An antibody Fv against a Lingula IAP-like protein

The surface this antibody covered was made mostly of loops, with a little helix and strand, and mixed aromatic rings with small polar side chains. It belonged to baculoviral IAP repeat-containing protein 7-B-like from Lingula unguis. All structures and binding effects described here were computed, not measured.

Target: MRVEDFAVDALFAGPAYPQFTDICNRRATFGTWPLFLPELPDKLQAAGFFYTGFCDYVTCFYCGGQLRNWEDEGGSLTNVAWLEHARWVPRCPFLIAEKGQQFIDMVQSIYPPK

Starting Fv: VH: DVQLQESGPSLVKPSQTLSLTCSVTGDPLIFGPWSWIRKFPGNRLEYMGYVHQFLPPYYNPSLKSRISITRDTSKNQYYLDLNSVTTEDTATYYCANLQRGYWGQGTLVTVSA VL: DIVLTQSPATLSVTPGNSVSLSCRASQSVSKWFHWYQQKSHESPRLLIKYAKTSESGIPSRFSGSGSGTDFTLSINSVETEDFGMYFCQQGEEMPITFGGGTKLEIK

Predicted complex (target, then binder):
Amino acid sequence: MRVEDFAVDALFAGPAYPQFTDICNRRATFGTWPLFLPELPDKLQAAGFFYTGFCDYVTCFYCGGQLRNWEDEGGSLTNVAWLEHARWVPRCPFLIAEKGQQFIDMVQSIYPPK
Amino acid sequence: DVQLQESGPSLVKPSQTLSLTCSVTGDPLIFGPWSWIRKFPGNRLEYMGYVHQFLPPYYNPSLKSRISITRDTSKNQYYLDLNSVTTEDTATYYCANLQRGYWGQGTLVTVSA
Amino acid sequence: DIVLTQSPATLSVTPGNSVSLSCRASQSVSKWFHWYQQKSHESPRLLIKYAKTSESGIPSRFSGSGSGTDFTLSINSVETEDFGMYFCQQGEEMPITFGGGTKLEIK
């Protein structure tokens, strides 16, 4: 389930939260991640997210996109955090740089946003 | 371990600004929203808003034009300013970190002429 | 805003008996739901978080159940120290809202 749509159009504005460019700083935000939720912090921080401290809301350090309602991935081979990042915010510059357009196009064709 | 303490005036006159301080002691590494909550006579609780280390603050729309929540990380404090108070703002005010379940002791503020 | 309706408003009980407190949300809050105890002249004390998880240091006689819109706090074998106010809280969406409270008092 999608939470928010963001458009970060062509003007190169840089990261919305520059202090979280460093993955170690993102990792530090997950200390209060709810234990009843899936074991996602490693995947989330790798995909550019830091934890807001509310529910399961995470925010990408670059595009500022906020995602929530994380579920157990059920043994998927694909990192669910990158999948949902590409699904909901396909134009994120960090996502494009890290995963490439081919990955994003594949996710968009298989798992279009609702 | 982590403790929150409210301080400020106990009596404020109508039309003035209510200003409170929350002092936080203990581990400063807690990320997340730092909130103000008030309890009216009759035990009704109202969430007022939060300040966050990195995200924009949130203000309850019921208070939006009157409320400001700010922080000073060097003092390990955050603040509530509530403008143009009336007697209906008489309440016990708490600072809180809800994700950890930390609440201050509460401070009763009476708004009276 | 999500309205939380607690019932009953007052619950009289003899120590040793068990009770259940109800809280209903006007729309689903999933598991982003919490229970607090507040005794006279004290701050709220978090009892149960995420509908069912006991906070550290809370006696095992307290338990929570439910999800979505209907939530229950159960206290097995009420002790004299348990009397006071109980509030529910939702954290699904802003503004965070609280129930009106249930007063647990000695019968």
């Amino acid at each position: 389930m999608r939470v928010e749509d963001f458009a970060v159009d062509a003007l190169f504005a840089g990261p919305a939260y520059p202090q979280f460019t460093d993955i170690c700083n993102r990792r530090a935000t997950f200390g209060t991640w709810p234990l009843f939720l899936p074991e996602l912090p490693d995947k989330l921080q790798a995909a550019g997210f830091f934890y807001t401290g509310f529910c399961d809301y995470v925010t990408c350090f670059y595009c500022g996109g906020q995602l929530r309602n994380w579920e157990d991935e059920g043994g998927s081979l694909t990192n669910v955090a990158w999948l949902e990042h590409a699904r909901w915010v396909p134009r994120c510059p960090f996502l494009i740089a890290e995963k490439g357009q081919q990955f994003i196009d594949m996710v968009q064709s298989i798992y279009p946003p609702k | 371990d982590v403790q929150l303490q409210e301080s400020g005036p106990s009596l404020v006159k109508p039309s003035q600004t209510l200003s409170l301080t929350c002092s936080v002691t203990g581990d400063p590494l807690i990320f997340g929203p730092w909130s103000w909550i008030r309890k009216f006579p009759g035990n009704r609780l109202e969430y007022m808003g939060y300040v966050h280390q990195f995200l924009p603050p949130y203000y309850n729309p019921s208070l939006k034009s009157r409320i400001s929540i700010t922080r000073d990380t060097s003092k390990n404090q955050y603040y509530l300013d509530l403008n143009s108070v009336t007697t209906e703002d008489t309440a016990t005010y708490y600072c809180a970190n809800l994700q950890r379940g930390y609440w201050g002791q509460g401070t009763l503020v009476t708004v009276s002429a | 805003d999500i309205v939380l309706t607690q019932s009953p408003a007052t619950l009289s009980v003899t120590p040793g008996n068990s009770v259940s407190l109800s809280c209903r949300a006007s729309q689903s809050v999933s598991k982003w739901f919490h229970w607090y105890q507040q005794k006279s002249h004290e701050s709220p004390r978090l009892l149960i978080k995420y509908a069912k998880t006991s906070e550290s240091g809370i006696p095992s006689r307290f338990s929570g159940s439910g999800s979505g819109t209907d939530f229950t706090l159960s206290i097995n074998s009420v002790e004299t120290e348990d009397f006071g106010m109980y509030f529910c809280q939702q954290g699904e969406e802003m503004p965070i809202t609280f129930g009106g409270g249930t007063k647990l008092e000695i019968k």

Residues are numbered sequentially along each chain, not by an antibody numbering scheme. Each candidate was built on the current lead, initially the starting Fv.

The first candidate changed heavy-chain leucine 55 to glutamate and light-chain glycine 91 to asparagine, and binding was expected to stay level. In CDR-H2, Leu55 had packed against the target's Tyr17 and Thr52. Glutamate kept the Thr52 contact and hydrogen-bonded to Tyr17, perhaps an even trade for the lost packing. Asn91, in CDR-L3, only grazed the target. The lead was unchanged.

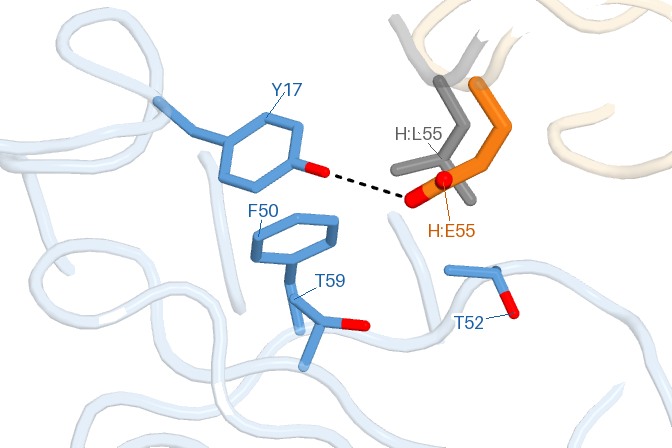
Heavy-chain leucine 55 to glutamate near target Tyr17, Phe50, Thr52 and Thr59, with the old side chain gray, the new one orange and target residues blue. Each close-up shows one of several predicted models, with close polar atoms joined by dashes; the description keeps to bonds found in a majority of the models.

With heavy-chain phenylalanine 54 to tyrosine and arginine 100 to lysine, the predicted interaction was essentially unaffected. Phe54, in CDR-H2, had rested on target Gln19 and Phe20. Tyrosine lay against Phe20 and Phe50 and added a hydrogen bond to the backbone of Tyr51. Lysine, like arginine, packed against target Thr32, while heavy-chain Gln99 moved its hydrogen bond from Thr32 to the Gly53 backbone. Neither substitution was kept.

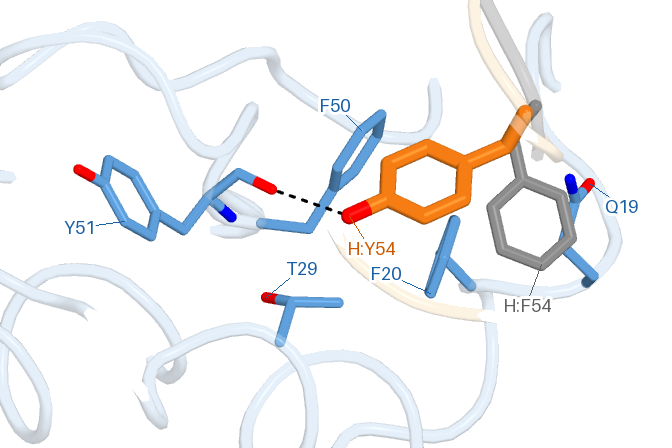
Heavy-chain phenylalanine 54 to tyrosine near target Gln19, Phe20, Thr29, Phe50 and Tyr51.

Heavy-chain phenylalanine 31 to asparagine, again with phenylalanine 54 to tyrosine, was a probable impairment, and was dropped. No reliable binding arrangement emerged. Since Tyr54 had been tolerated before, suspicion fell on CDR-H1, where a small polar amide replaced the ring covering target Ala28 and Thr29.

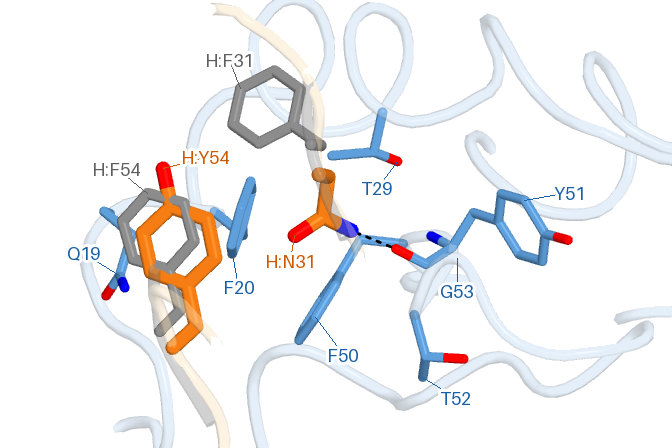
Heavy-chain phenylalanine 54 to tyrosine and phenylalanine 31 to asparagine near target Gln19, Phe20, Thr29 and Phe50 to Gly53.

Heavy-chain leucine 55 to tryptophan, on its own, gave a much weaker predicted binder than the current lead, with no dependable placement on the target. The space beside target Tyr17 and Thr52 had accepted leucine and glutamate, so the rigid double ring was probably too bulky. Leucine stayed.

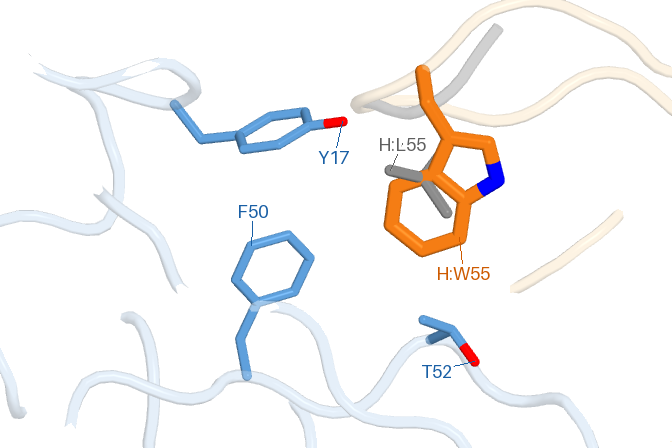
Heavy-chain leucine 55 to tryptophan, laid onto the earlier design's pose, near target Tyr17, Phe50 and Thr52.

Changing heavy-chain tyrosine 50 to alanine and light-chain tyrosine 50 to arginine greatly weakened the modelled interface, leaving the pose uncertain. The heavy-chain ring, in CDR-H2, had met target Phe54, and the light-chain ring, in CDR-L2, had covered Pro34 and Phe36. Losing either hydrophobic contact could have been responsible, and both tyrosines were retained.

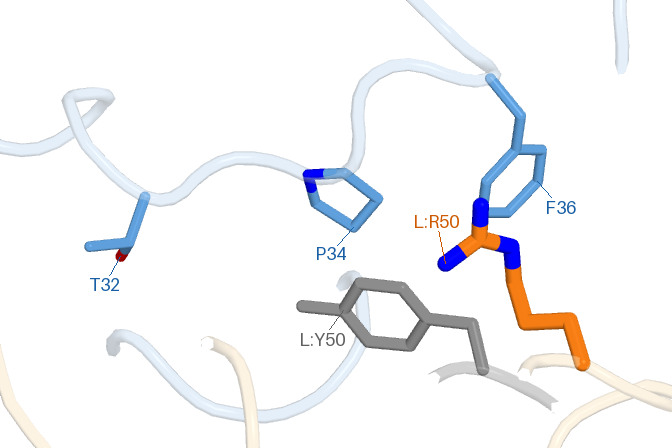
Light-chain tyrosine 50 to arginine near target Thr32, Pro34 and Phe36.

Once heavy-chain arginine 100 to threonine was introduced, the Fv became a tighter binder in the prediction, and this became the current lead. Arginine had packed against target Thr32 from CDR-H3, whereas threonine hardly reached it. The contacts did not explain the gain, though a long, charged side chain may have been a burden here, which would fit lysine having brought no apparent benefit.

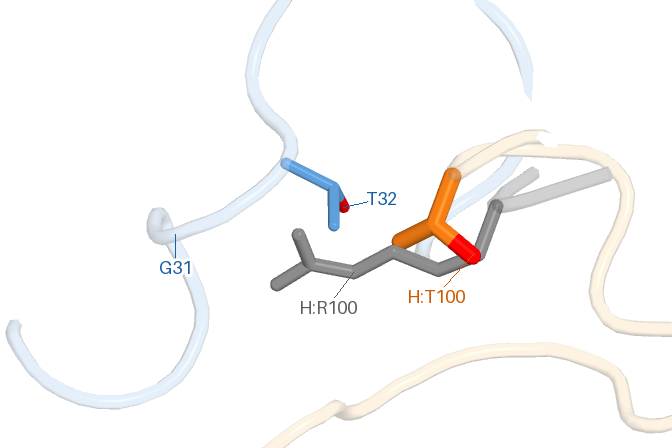
Heavy-chain arginine 100 to threonine near target Gly31 and Thr32.

With heavy-chain histidine 52 to phenylalanine and light-chain tyrosine 50 to phenylalanine, binding was expected to fall sharply. The complex could not be modelled convincingly, and the pair was discarded. His52, in CDR-H2, had touched target Phe54 and hydrogen-bonded to the backbone of target Thr52, a bond a phenyl ring cannot make. That seemed the likelier cause, although the light chain's missing hydroxyl could not be excluded.

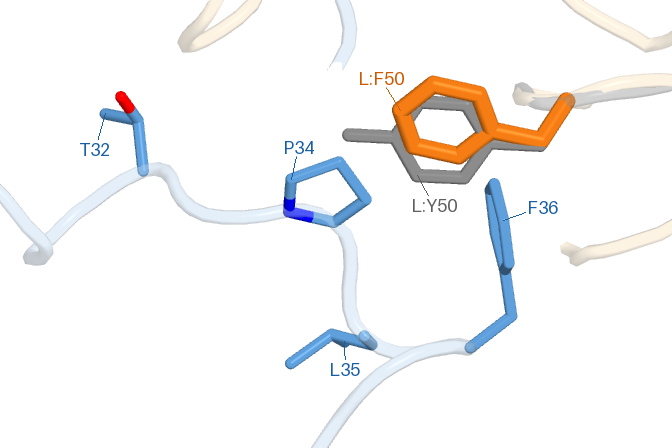
Light-chain tyrosine 50 to phenylalanine, laid onto the earlier design's pose, near target Thr32, Pro34, Leu35 and Phe36.

The next candidate combined heavy-chain phenylalanine 31 to arginine with tyrosine 50 to leucine, and the predicted interaction suffered badly. No trustworthy pose was found. The substitutions removed the rings lying on target Ala28 and Thr29 and on target Phe54, and a charged chain and a branched one may have been poor stand-ins for flat surfaces. Both were set aside.

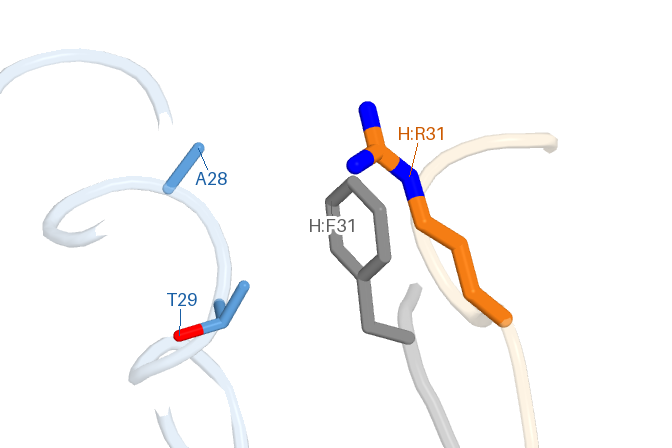
Heavy-chain phenylalanine 31 to arginine near target Ala28 and Thr29.

Heavy-chain leucine 29 to tyrosine with tyrosine 50 to proline was a probable severe impairment, again without a settled pose, and went no further. Leu29, in CDR-H1, had only brushed target Ala28. Proline removed the ring facing target Phe54 and might also have strained the backbone, but the two effects could not be separated from that of Tyr29.

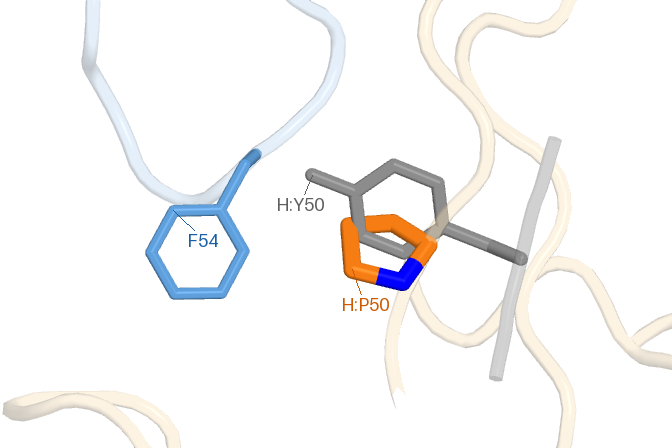
Heavy-chain tyrosine 50 to proline near target Phe54.

The candidate with heavy-chain glycine 32 to threonine and glutamine 99 to serine was about the same as the current lead in predicted binding. The threonine, in CDR-H1, made only glancing contact, as glycine had. In CDR-H3, serine exchanged glutamine's packing on target Thr32 and Gly53 for a hydrogen bond to the Gly53 backbone. Heavy-chain Phe31 and Leu55 gained packing while His52 lost some, and the changes apparently cancelled. The lead stood.

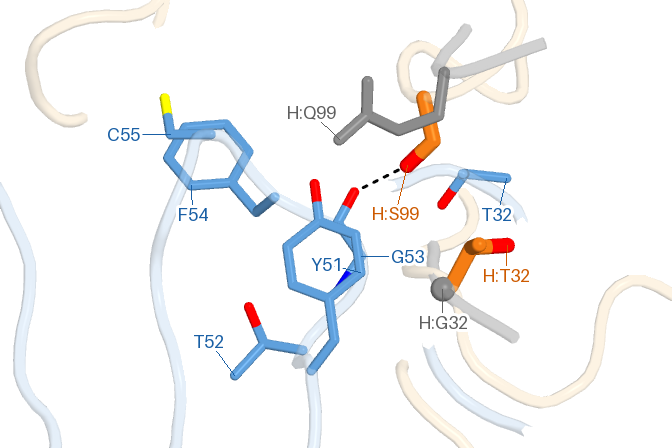
Heavy-chain glutamine 99 to serine and glycine 32 to threonine near target Thr32 and Tyr51 to Cys55.

Light-chain tryptophan 32 to phenylalanine with glutamate 92 to tyrosine strengthened the modelled interface, and both were carried forward. In CDR-L1, the smaller ring kept tryptophan's contacts with target Pro34, Phe36, Cys55 and Asp56. In CDR-L3, glutamate had scarcely touched the target, but tyrosine packed against Arg68, hydrogen-bonded to it through backbone, and formed another hydrogen bond with Asn69. Heavy-chain Phe31 also shifted from target Ala28 toward Phe20, Phe50 and Thr52, while heavy-chain Pro33 and Tyr50 lost contact with target Phe54. The new bonds plausibly helped, but neither substitution could claim the gain alone.

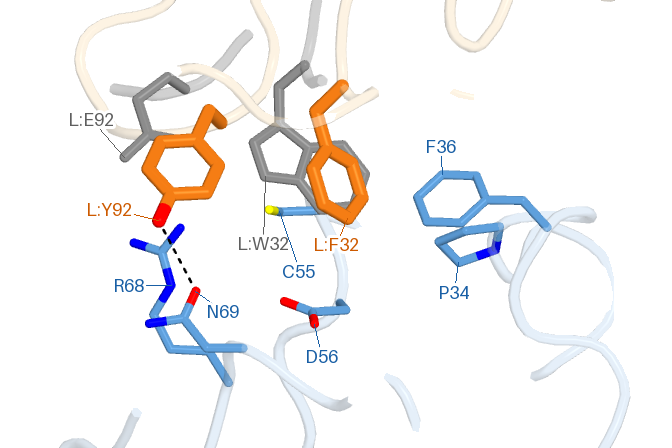
Light-chain tryptophan 32 to phenylalanine and glutamate 92 to tyrosine near target Pro34, Phe36, Cys55, Asp56, Arg68 and Asn69.

Once heavy-chain leucine 55 to valine and light-chain phenylalanine 32 to serine were introduced, the Fv became a far weaker predicted binder, with no clear docking position. Valine may have been too short to span target Tyr17, Phe50 and Thr52, and serine offered little surface to the patch around target Pro34 and Phe36. Neither was adopted.

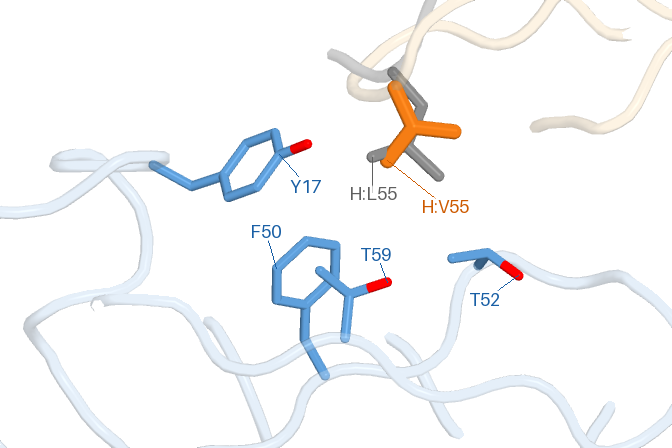
Heavy-chain leucine 55 to valine near target Tyr17, Phe50, Thr52 and Thr59.

With light-chain serine 30 to lysine and isoleucine 96 to valine, binding was expected to increase, and the candidate became the current lead. Serine, in CDR-L1, had made no consistent contact, and lysine just reached target Asn69 and Trp70. Valine, in CDR-L3, packed against target Phe54 as isoleucine had, while light-chain Tyr92 lost its packing on Arg68. These contacts did not account for the improvement.

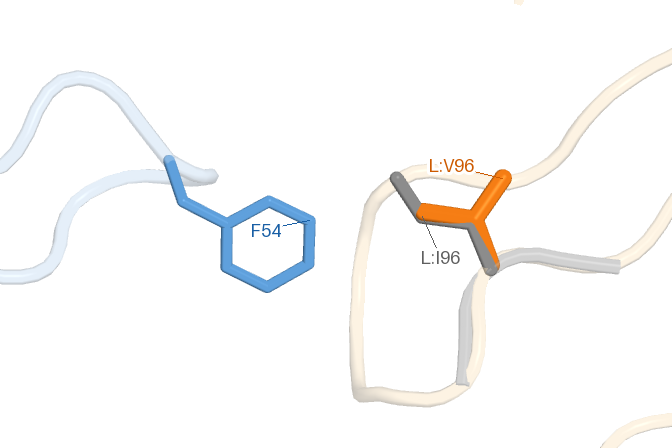
Light-chain isoleucine 96 to valine near target Phe54.

After light-chain tyrosine 50 to methionine and threonine 53 to leucine, the predicted interaction suffered, and the pair was rejected. Both CDR-L2 positions kept their target partners, Pro34 and Phe36 for the first and Leu35 for the second, so the contacts left the loss unexplained. Flexible methionine may simply have matched those rings less well.

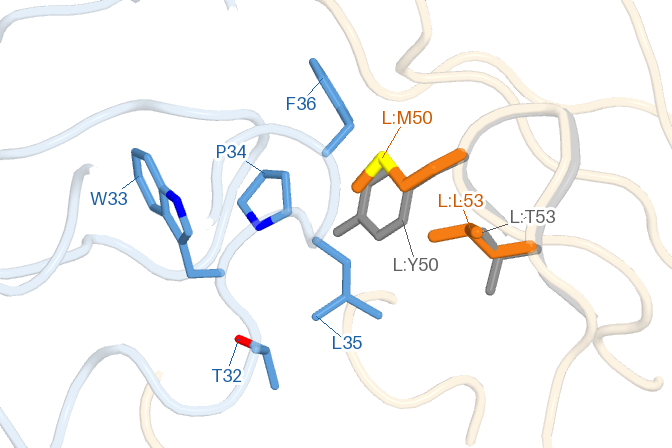
Light-chain tyrosine 50 to methionine and threonine 53 to leucine near target Thr32 to Phe36.

Light-chain phenylalanine 32 back to tryptophan, with lysine 49 to leucine, was a probable impairment and was not kept. Tryptophan touched the same target residues as phenylalanine. Framework Lys49 had skimmed target Leu35, but leucine made no lasting contact, and light-chain Thr53 lost Leu35 too. Added packing from heavy-chain Gln99 and light-chain Tyr92 apparently did not compensate. Either substitution could have been the cause.

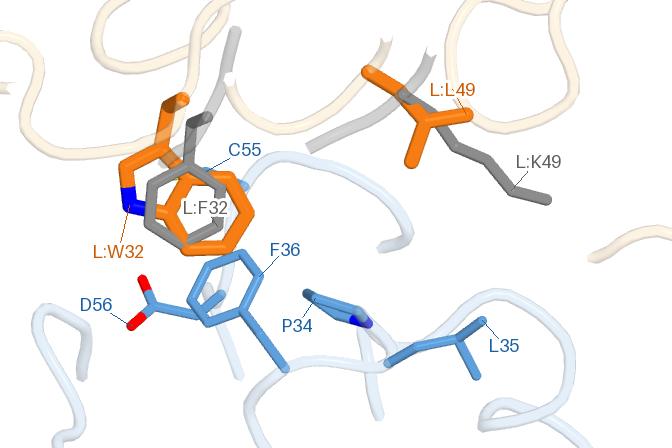
Light-chain phenylalanine 32 to tryptophan and lysine 49 to leucine near target Pro34, Leu35, Phe36, Cys55 and Asp56.

The best design therefore carried heavy-chain Thr100 and light-chain Lys30, Phe32, Tyr92 and Val96. It was predicted to bind far better than the starting Fv, through a confidently modelled interface.

Final Fv: VH: DVQLQESGPSLVKPSQTLSLTCSVTGDPLIFGPWSWIRKFPGNRLEYMGYVHQFLPPYYNPSLKSRISITRDTSKNQYYLDLNSVTTEDTATYYCANLQTGYWGQGTLVTVSA VL: DIVLTQSPATLSVTPGNSVSLSCRASQSVKKFFHWYQQKSHESPRLLIKYAKTSESGIPSRFSGSGSGTDFTLSINSVETEDFGMYFCQQGYEMPVTFGGGTKLEIK

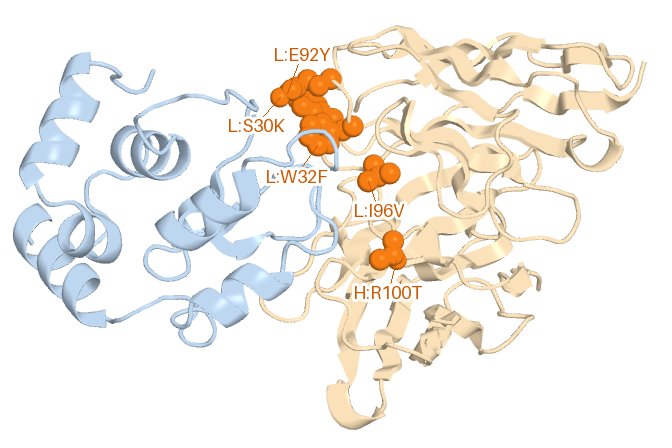
The final complex, with the target pale blue, the binder pale orange and side chains that differ from the start as orange spheres.

Overall, the predictions favored rings on this target's hydrophobic patches: heavy-chain Phe31 and Phe54 around target Phe20, and light-chain Phe32 and Tyr50 over target Pro34 and Phe36. They favored a medium-sized side chain at heavy-chain 55, small threonine at heavy-chain 100, and hydrogen bonds from heavy-chain His52 to target Thr52 and from light-chain Tyr92 to target Asn69. Light-chain Met94 and Val96 supplied aliphatic packing on target Phe54. The clearest thing to avoid was tryptophan at heavy-chain 55. Replacing heavy-chain Phe31, Tyr50 or His52, or light-chain Tyr50, or shrinking light-chain 32 to serine, also fared poorly in the models, although that evidence came only from paired substitutions.